# Reading a helical minibinder against a DUF7136 domain

Target, a DUF7136 domain-containing protein from Aspergillaceae (possibly one domain of it): MGTSIHASSVLEVDLVFPRNKTYALTEWLPVVFAFQNPECAKHLNPDISYNIWNLDDKDNSLTRSHDLRQANWSSHDPYFAHEFFSTFSAEGPWKLDWTLSWQSCDEYTFENNPLTADMIRNTSTWSTWFTIQDSAPKVDLVADTANKTCPGQYGVAINVTDKTMQVPMRVNWSGGEYTNDTCAVVASATPRPIPGPCRVDIDSTIVATRSAAS

Starting binder, a 73-residue minibinder: MTLERVQKFDIENPIFKDYLLFVVQNVEEGNDDTLKTVLEMVKKKPKLYKFIKDFYMKYKDELDNEVLKEFFE

Modelled complex:
Amino acid sequence: MGTSIHASSVLEVDLVFPRNKTYALTEWLPVVFAFQNPECAKHLNPDISYNIWNLDDKDNSLTRSHDLRQANWSSHDPYFAHEFFSTFSAEGPWKLDWTLSWQSCDEYTFENNPLTADMIRNTSTWSTWFTIQDSAPKVDLVADTANKTCPGQYGVAINVTDKTMQVPMRVNWSGGEYTNDTCAVVASATPRPIPGPCRVDIDSTIVATRSAAS
Amino acid sequence: MTLERVQKFDIENPIFKDYLLFVVQNVEEGNDDTLKTVLEMVKKKPKLYKFIKDFYMKYKDELDNEVLKEFFE
């Protein structure tokens, strides 16, 4: 008589660029997040939001969210969420505050009390800095991310089990919030995985996307 | 911890706090090139310069950074 144990996999989300370095003034500055093991994200409804602002001029700021509702998590590993911005024309130190949000099943409540069920909602928030100075080297996204060591970078690691559950219709309807039809169960008590920052290499395809966008 | 020292330091200005945190982060990460660049920006702002210098002088034994030492001493 065998007992099944749910397998788990680690989803890791990292800010890959910018790193805490000094960059030249540039027409376009990339912001790049990487999802390692991105198949694990498909039932978590993840959301990335961030705010970037100049320490010398707080009104010189940008707030952005990545719309990941249409992401094809099986298309690439790692999966990159990125955007290029033309608004970083001022020198000085800049701060980037980012938040990852995700939803998971409340396994006990879904099974035992579905009329009161709701999703478990989680967040993780991190900060990094970078500096703009016109005399610095120009941004080279491929070369600047090729270094396998980058102190001060932190990732978010989520232990996702292979158990999924159907989200009750009531949950989708009553809150007005977007939820997937299926949610994943996240491991509640495990040793935290150690993120592997700077293990992600950005390929030239992201650089070509910038050229097409301009 | 150096972050604990920032929390205990007399800080009325949230911009000055963010600058100090940035300086401390670069010290802890050993990012001396960025630290030099930021300190040149600090030098242009006399009130900020005094604020960062006061923190450095109070905690210099814990910070133990050659860039800060050369800059303030």

## The site on the target

The starting design was modelled against a mixed surface. Target strands supplied Trp53, Pro93, Lys95 and Trp129, and nearby target loops supplied Asn20, Leu55, Asp56, Gly92, Pro151 and Gly152. The site therefore offered two aromatic rings, a positive charge at Lys95, a negative charge at Asp56 and a polar patch around Asn20.

Most of the binder's contacts came from its helix 2. Ile15 sat against target Trp53, and Asp18 paired with target Lys95. Tyr19 and Phe22 covered target Pro93, while Gln25, Asn26 and Glu29 ran on toward target Trp129, Asn20 and Pro151. Binder Asn31, in the loop after the helix, hydrogen-bonded to the backbone of target Asn20. Met41 in helix 3 and Lys45 in the next loop completed the interface, with Lys45 forming a salt bridge to target Asp56.

The structures and outcomes described here were all computed by a predictive model, not measured. Each design was built from the baseline, meaning the best design so far, and compared with it.

## The loop before helix 2 and the Asp56 corner

The first design carried methionine in place of Phe9, in the binder loop ahead of helix 2. Phe9 made no lasting contact with the target. With the swap, engagement with the target was predicted to be preserved, so the baseline stayed as it was. Met9 did not reach the target either. Exchanging one nonpolar side chain for another away from the interface probably left the binding surface much as it had been.

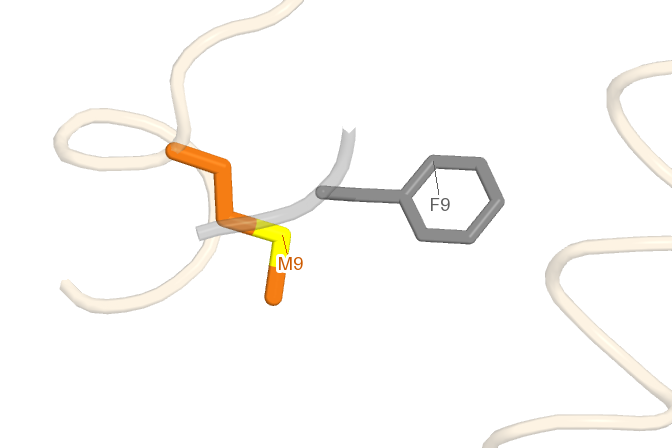
Close-up of methionine in place of binder Phe9, with the old binder laid onto the new pose; old side chain gray, new one orange, and no target residue close enough to be drawn in blue. These views use one predicted model apiece and draw its polar contacts as dashes; the text follows the consensus of the predictions, so the two can differ.

The next design combined arginine in place of Tyr19 with histidine in place of Lys45. Tyr19, in helix 2, lay against target Leu55, Asp56 and Pro93 and hydrogen-bonded to Asp56. Lys45 held its salt bridge with the same aspartate. The predicted effect on affinity was detrimental, and neither swap was kept. The model did not settle on a reliable placement for this variant, so its new contacts cannot be read. One plausible cost is the loss of tyrosine's aromatic surface beside Leu55 and Pro93, but the two swaps came together and their shares cannot be separated.

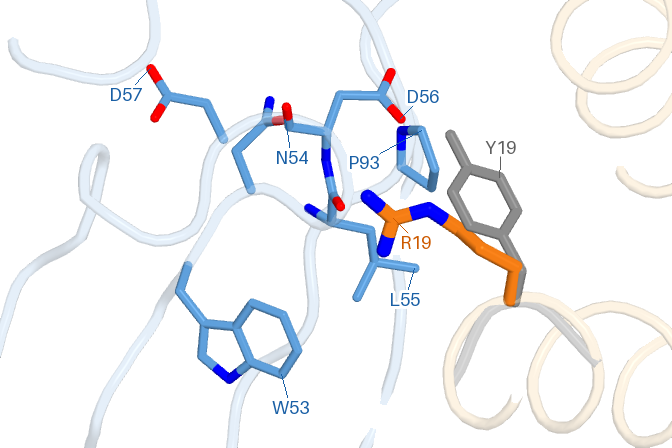
Close-up of arginine in place of binder Tyr19, with the variant laid onto the earlier design's pose, near target Trp53, Asn54, Leu55, Asp56, Asp57 and Pro93.

## Helix 2 beside Lys95

This design placed glutamate in place of Asp18, on the stretch of helix 2 facing target Trp53, Leu55 and Lys95. Asp18 touched the first two and formed a salt bridge with the lysine. The variant was predicted to be the stronger binder, by a plain margin, and it became the new baseline. Glu18 kept the salt bridge and the contacts with Trp53 and Leu55, and it also lay along Lys95. Glutamate has the same charge as aspartate on a longer side chain, which probably allowed the broader contact with the lysine.

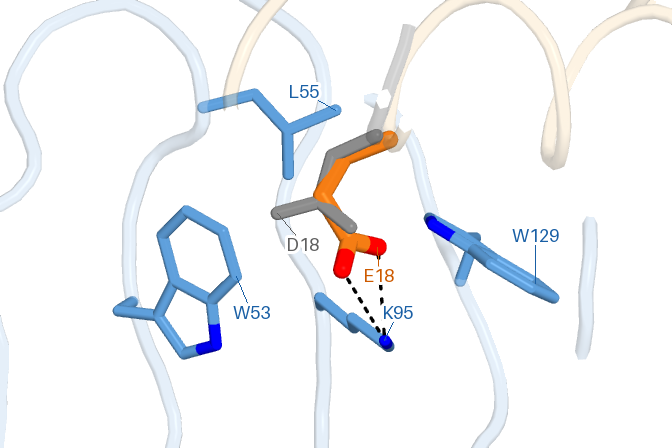
Close-up of glutamate in place of binder Asp18, near target Trp53, Leu55, Lys95 and Trp129.

The following swap was glutamate in place of Asp10, in the loop before helix 2, where the aspartate had no lasting contact with the target. Relative to the baseline, the interaction was predicted to be neither stronger nor weaker, and the swap was not carried forward. Glu10 also stayed clear of the target. The charge was unchanged, and the extra length appears to have met nothing.

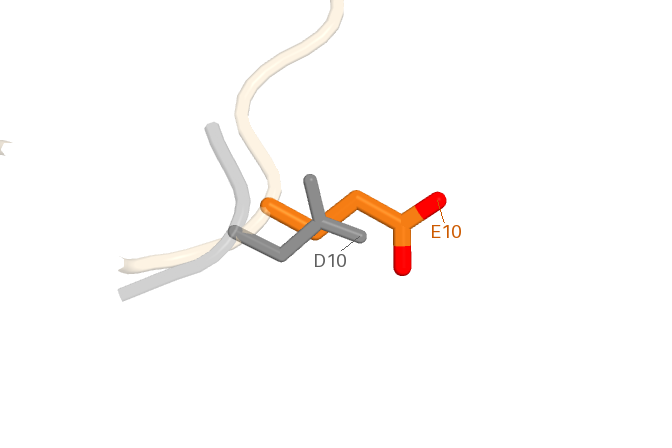
Close-up of glutamate in place of binder Asp10, with no target residue close enough to be drawn.

## The Asn20 patch

Two swaps came together here: threonine in place of Asn26, in helix 2, and glutamate in place of Asp61, in helix 4. Asn26 hydrogen-bonded to target Asn20, while Asp61 was out of contact with the target. Engagement was predicted to be enhanced, by a large margin, and both swaps entered the baseline.

Thr26 kept the hydrogen bond to target Asn20 and also lay against that residue. Glu61 remained out of contact. Elsewhere, Glu18 gained hydrogen bonds to target Trp129 from both its backbone and its side chain, and Phe22 reached target Phe130. Threonine combines a hydroxyl with a small nonpolar methyl group, which may suit this spot. Because the swaps were made together, though, the gain cannot be assigned to either one.

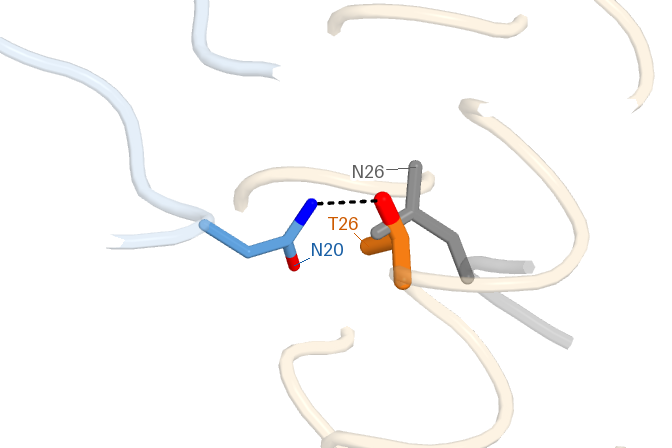
Close-up of threonine in place of binder Asn26, near target Asn20.

## Positions around the helical core

Glutamate in place of Asp10 was then tried on the new baseline, where the aspartate was still out of the target's reach. The expected effect on affinity was again none, and the baseline was unchanged. Glu10 made no lasting contact in this setting either, consistent with a like-charged swap outside the interface.

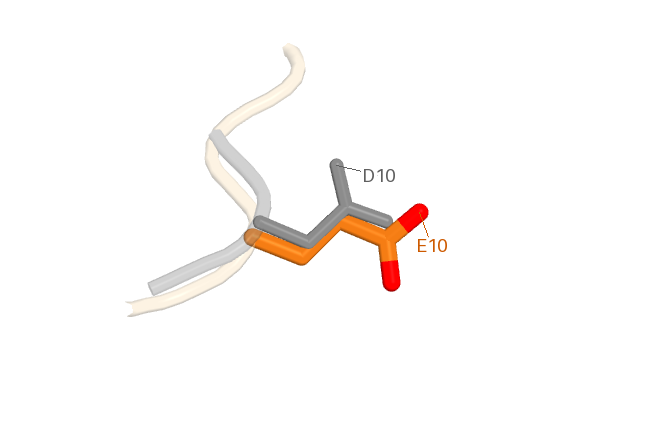
Close-up of glutamate in place of binder Asp10, with no target residue close enough to be drawn.

The next design paired valine in place of Ile52 with glutamate in place of Lys58, both in helix 4. Neither original residue contacted the target. This variant was predicted to be neither the stronger nor the weaker binder, and the baseline stood. Val52 and Glu58 also stayed away from the target. Even the reversal of charge at position 58 made no visible difference, probably because it happened away from the interface.

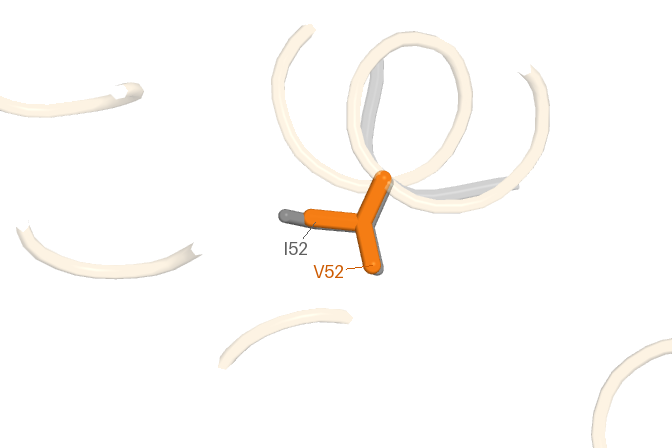
Close-up of valine in place of binder Ile52, with no target residue close enough to be drawn.

## Gln25 and the Trp129 strand

This design carried asparagine in place of Gln25, in helix 2. In the baseline, Gln25 lay against target Asn20 and Trp129. Its side chain hydrogen-bonded to Asn20 and Thr128, and to the backbones of Ser127 and Trp129. The swap was predicted to make the interaction plainly weaker, and Gln25 was retained.

Asn25 kept a hydrogen bond to target Asn20 and its contact with Trp129, but lost the other hydrogen bonds. The backbone hydrogen bond from Glu18 to Trp129 also disappeared, as did the contact between binder Glu29 and target Tyr154. Asparagine has the same amide group on a shorter side chain, so reduced reach is the likely reason.

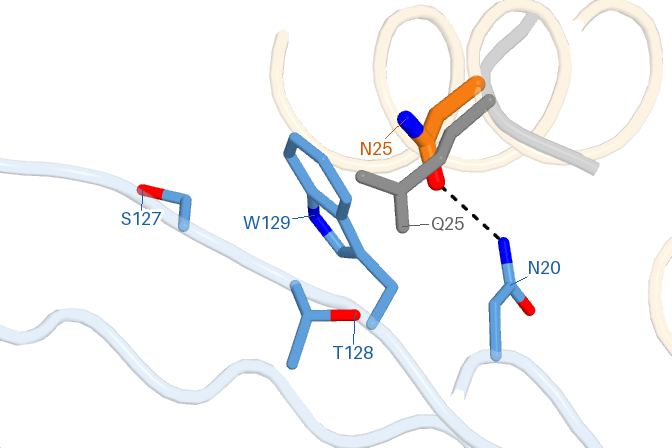
Close-up of asparagine in place of binder Gln25, near target Asn20, Ser127, Thr128 and Trp129.

The next pair was phenylalanine in place of Gln25 and asparagine in place of Thr26. Gln25 had the network just described, and Thr26 both touched and hydrogen-bonded to target Asn20. Engagement was predicted to be severely impaired, and the baseline kept both original residues. No trustworthy placement emerged, so the new contacts are unknown. Phenylalanine cannot replace glutamine's side-chain hydrogen bonds, which probably contributed, but the change at position 26 prevents a clean assignment.

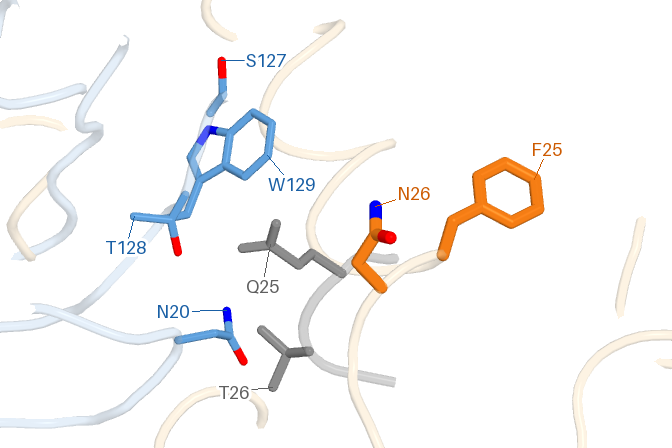
Close-up of phenylalanine in place of binder Gln25 and asparagine in place of Thr26, with the variant laid onto the earlier design's pose, near target Asn20, Ser127, Thr128 and Trp129.

## Helix 3 and the Phe22 contact

Here tyrosine went in place of Thr34, in helix 3. Thr34 sat against target Lys21 and hydrogen-bonded to target Thr22, including its backbone. The predicted effect on affinity was strongly detrimental, and the swap was dropped.

Tyr34 touched target Asn20, Lys21 and Thr131 and hydrogen-bonded to Thr131, including its backbone. However, the hydrogen bonds to Thr22 were gone, along with both from Glu18 to Trp129 and the contact between Phe22 and Phe130. Tyrosine is much larger than threonine, and its bulk may have disturbed the neighboring contacts.

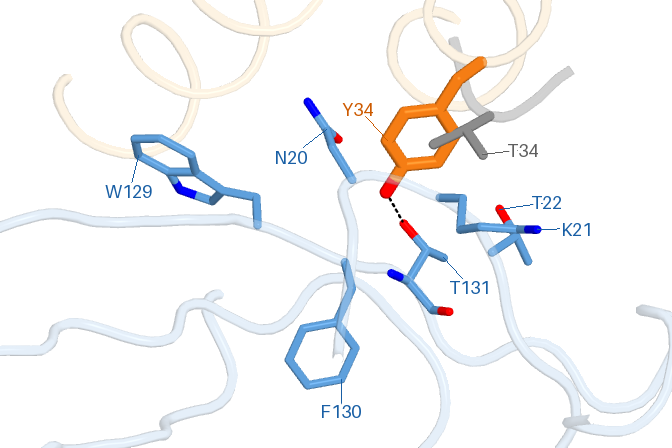
Close-up of tyrosine in place of binder Thr34, near target Asn20, Lys21, Thr22, Trp129, Phe130 and Thr131.

The next design had histidine in place of Phe22, in helix 2. Phe22 lay across target Pro93, Trp129, Phe130 and Thr131. The variant was predicted to be much the weaker binder, and Phe22 stayed in the baseline.

His22 still touched Pro93 and Trp129 and gained a hydrogen bond to target Asn20, but it no longer met Phe130 or Thr131. Binder Thr37 newly touched target Gln133. Both hydrogen bonds from Glu18 to Trp129 were lost, as was the one from Gln25 to Asn20. Histidine is smaller and more polar than phenylalanine, so it probably covered this largely nonpolar patch less well.

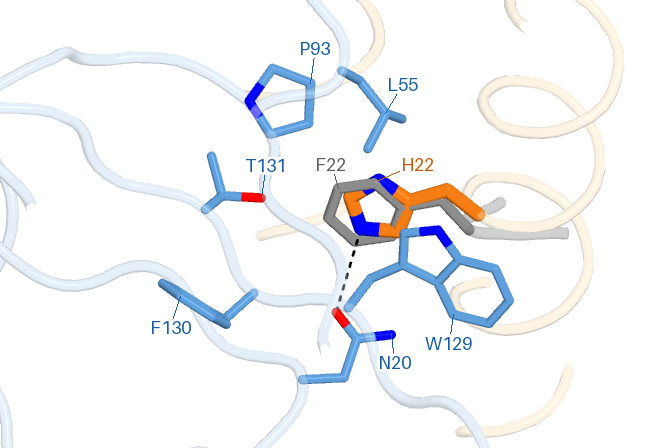
Close-up of histidine in place of binder Phe22, near target Asn20, Leu55, Pro93, Trp129, Phe130 and Thr131.

## Glu18 and its neighbors

This design combined histidine in place of Glu18 with alanine in place of Gln25, both in helix 2. Glu18 touched target Trp53, Leu55 and Lys95, formed a salt bridge with the lysine and hydrogen-bonded to Trp129 through backbone and side chain. Gln25 supplied its network around Asn20 and Trp129. Together the swaps were predicted to make the interaction much weaker, and neither was adopted.

His18 kept its three neighbors and hydrogen-bonded to Lys95, but the salt bridge and both links to Trp129 were lost. Ala25 touched only Trp129. Binder Glu29 also lost Tyr154, and Thr37 lost Thr131. Losing glutamate's negative charge and glutamine's amide would both be expected to hurt, but this design cannot divide the blame.

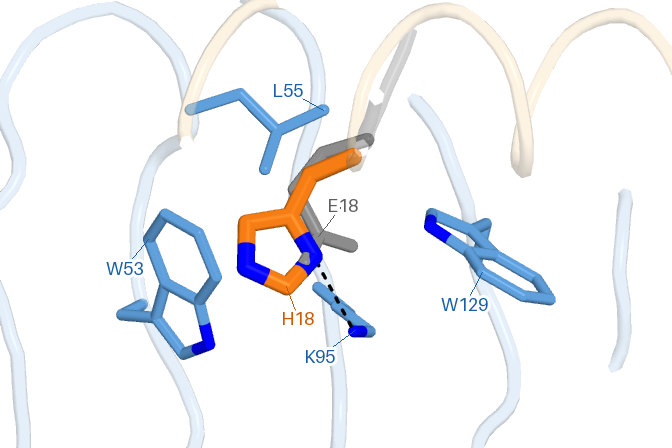
Close-up of histidine in place of binder Glu18, near target Trp53, Leu55, Lys95 and Trp129.

Position 34 came up again with methionine in place of Thr34, which still had its contact with target Lys21 and its hydrogen bonds to Thr22. Engagement was predicted to be plainly impaired, and threonine remained.

Met34 touched Asn20, Lys21 and Thr22, and binder Met41 reached target Gln133. The hydrogen bonds to Thr22 were lost, together with both from Glu18 to Trp129 and the one from Gln25 to Asn20. Methionine lacks threonine's hydroxyl, a likely reason for the loss at Thr22.

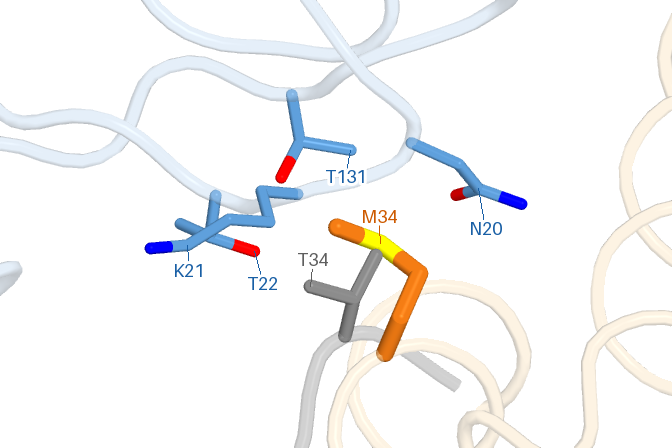
Close-up of methionine in place of binder Thr34, near target Asn20, Lys21, Thr22 and Thr131.

Next came aspartate in place of Glu18, returning the starting residue to the improved baseline. No effect on affinity was expected, and Glu18 was kept. Asp18 preserved the contacts with Trp53, Leu55 and Lys95, the salt bridge and the backbone hydrogen bond to Trp129. Only the side-chain hydrogen bond to Trp129 was missing. The retained negative charge probably explains much of the tolerance.

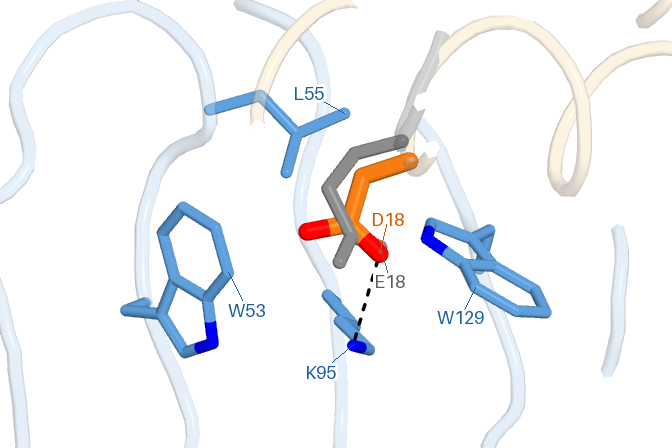
Close-up of aspartate in place of binder Glu18, near target Trp53, Leu55, Lys95 and Trp129.

## The far end of helix 2

This design joined arginine in place of Gln25 with aspartate in place of Glu29. Gln25 had its usual network, while Glu29 lay against target Asn20, Pro151 and Tyr154 and hydrogen-bonded to Tyr154. The variant was predicted to be much the weaker binder, and the baseline was unchanged.

Arg25 touched only Trp129. Asp29 hydrogen-bonded to Asn20 and Tyr154 but lost Pro151. Both hydrogen bonds from Glu18 to Trp129 disappeared, as did the contact between Thr37 and Thr131. Arginine replaced a neutral amide with a larger, charged group, a plausible source of trouble, though the shorter acid at position 29 may have contributed.

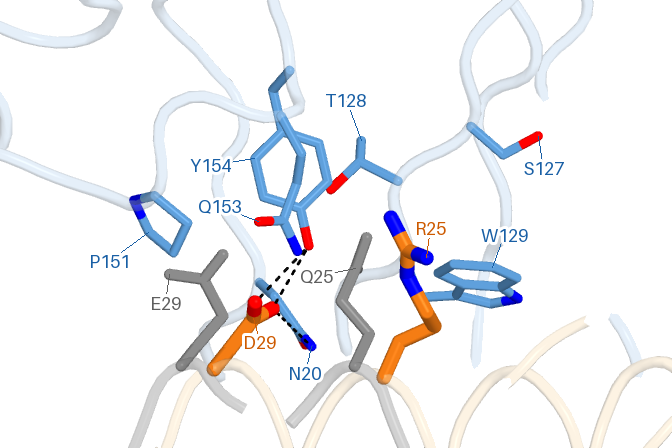
Close-up of arginine in place of binder Gln25 and aspartate in place of Glu29, near target Asn20, Ser127, Thr128, Trp129, Pro151, Gln153 and Tyr154.

## The resulting interface

The best design differed from the start by glutamate in place of Asp18, threonine in place of Asn26 and glutamate in place of Asp61. It was predicted to bind far better than the starting design, with a confidently modelled interface.

Final binder: MTLERVQKFDIENPIFKEYLLFVVQTVEEGNDDTLKTVLEMVKKKPKLYKFIKDFYMKYKEELDNEVLKEFFE

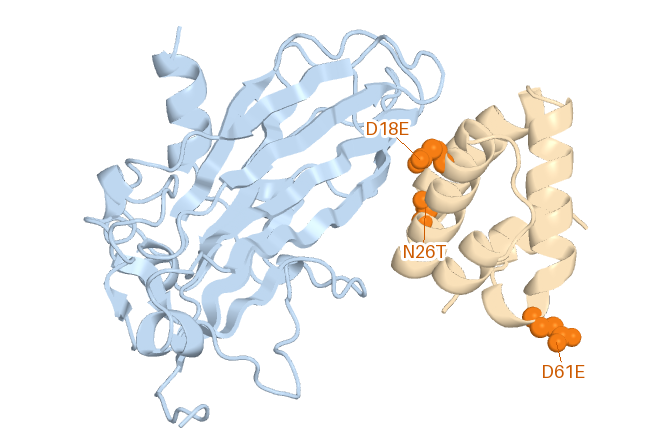
The whole final complex, with the target in pale blue, the binder in pale orange, and the side chains that differ from the start as orange spheres.

## What this target wants from a binder

The predictions favor a helix 2 that matches the target's mixed surface residue by residue. At position 18, facing Lys95, they favor an acid. Glutamate beat aspartate in the starting background, but the two were about equal in the later one, so charge looks more dependable than length. Histidine was tested there only alongside a change at position 25.

Position 25 favors glutamine, long enough to hydrogen-bond along the Ser127 to Trp129 strand and to Asn20. Asparagine alone was predicted to be worse. Phenylalanine, alanine and arginine all appeared in much weaker designs, but each came with a second swap. Position 22 favors a large aromatic, nonpolar side chain over Pro93, Trp129 and Phe130, and histidine was a poor substitute. Position 34 favors small, polar threonine beside Lys21 and Thr22. Both larger replacements, tyrosine and methionine, were predicted to weaken binding.

Threonine at position 26 is promising against Asn20, but it was never tested alone. Tyr19 and Lys45 make sensible partners for the Asp56 corner, though they were only changed together. Ile15, Asn31 and Met41 also contribute contacts, but no swap tested them. Changes at positions 9, 10, 52 and 58, away from the target, were predicted to matter little. The main things to avoid are shortening Gln25, making Phe22 more polar and enlarging Thr34.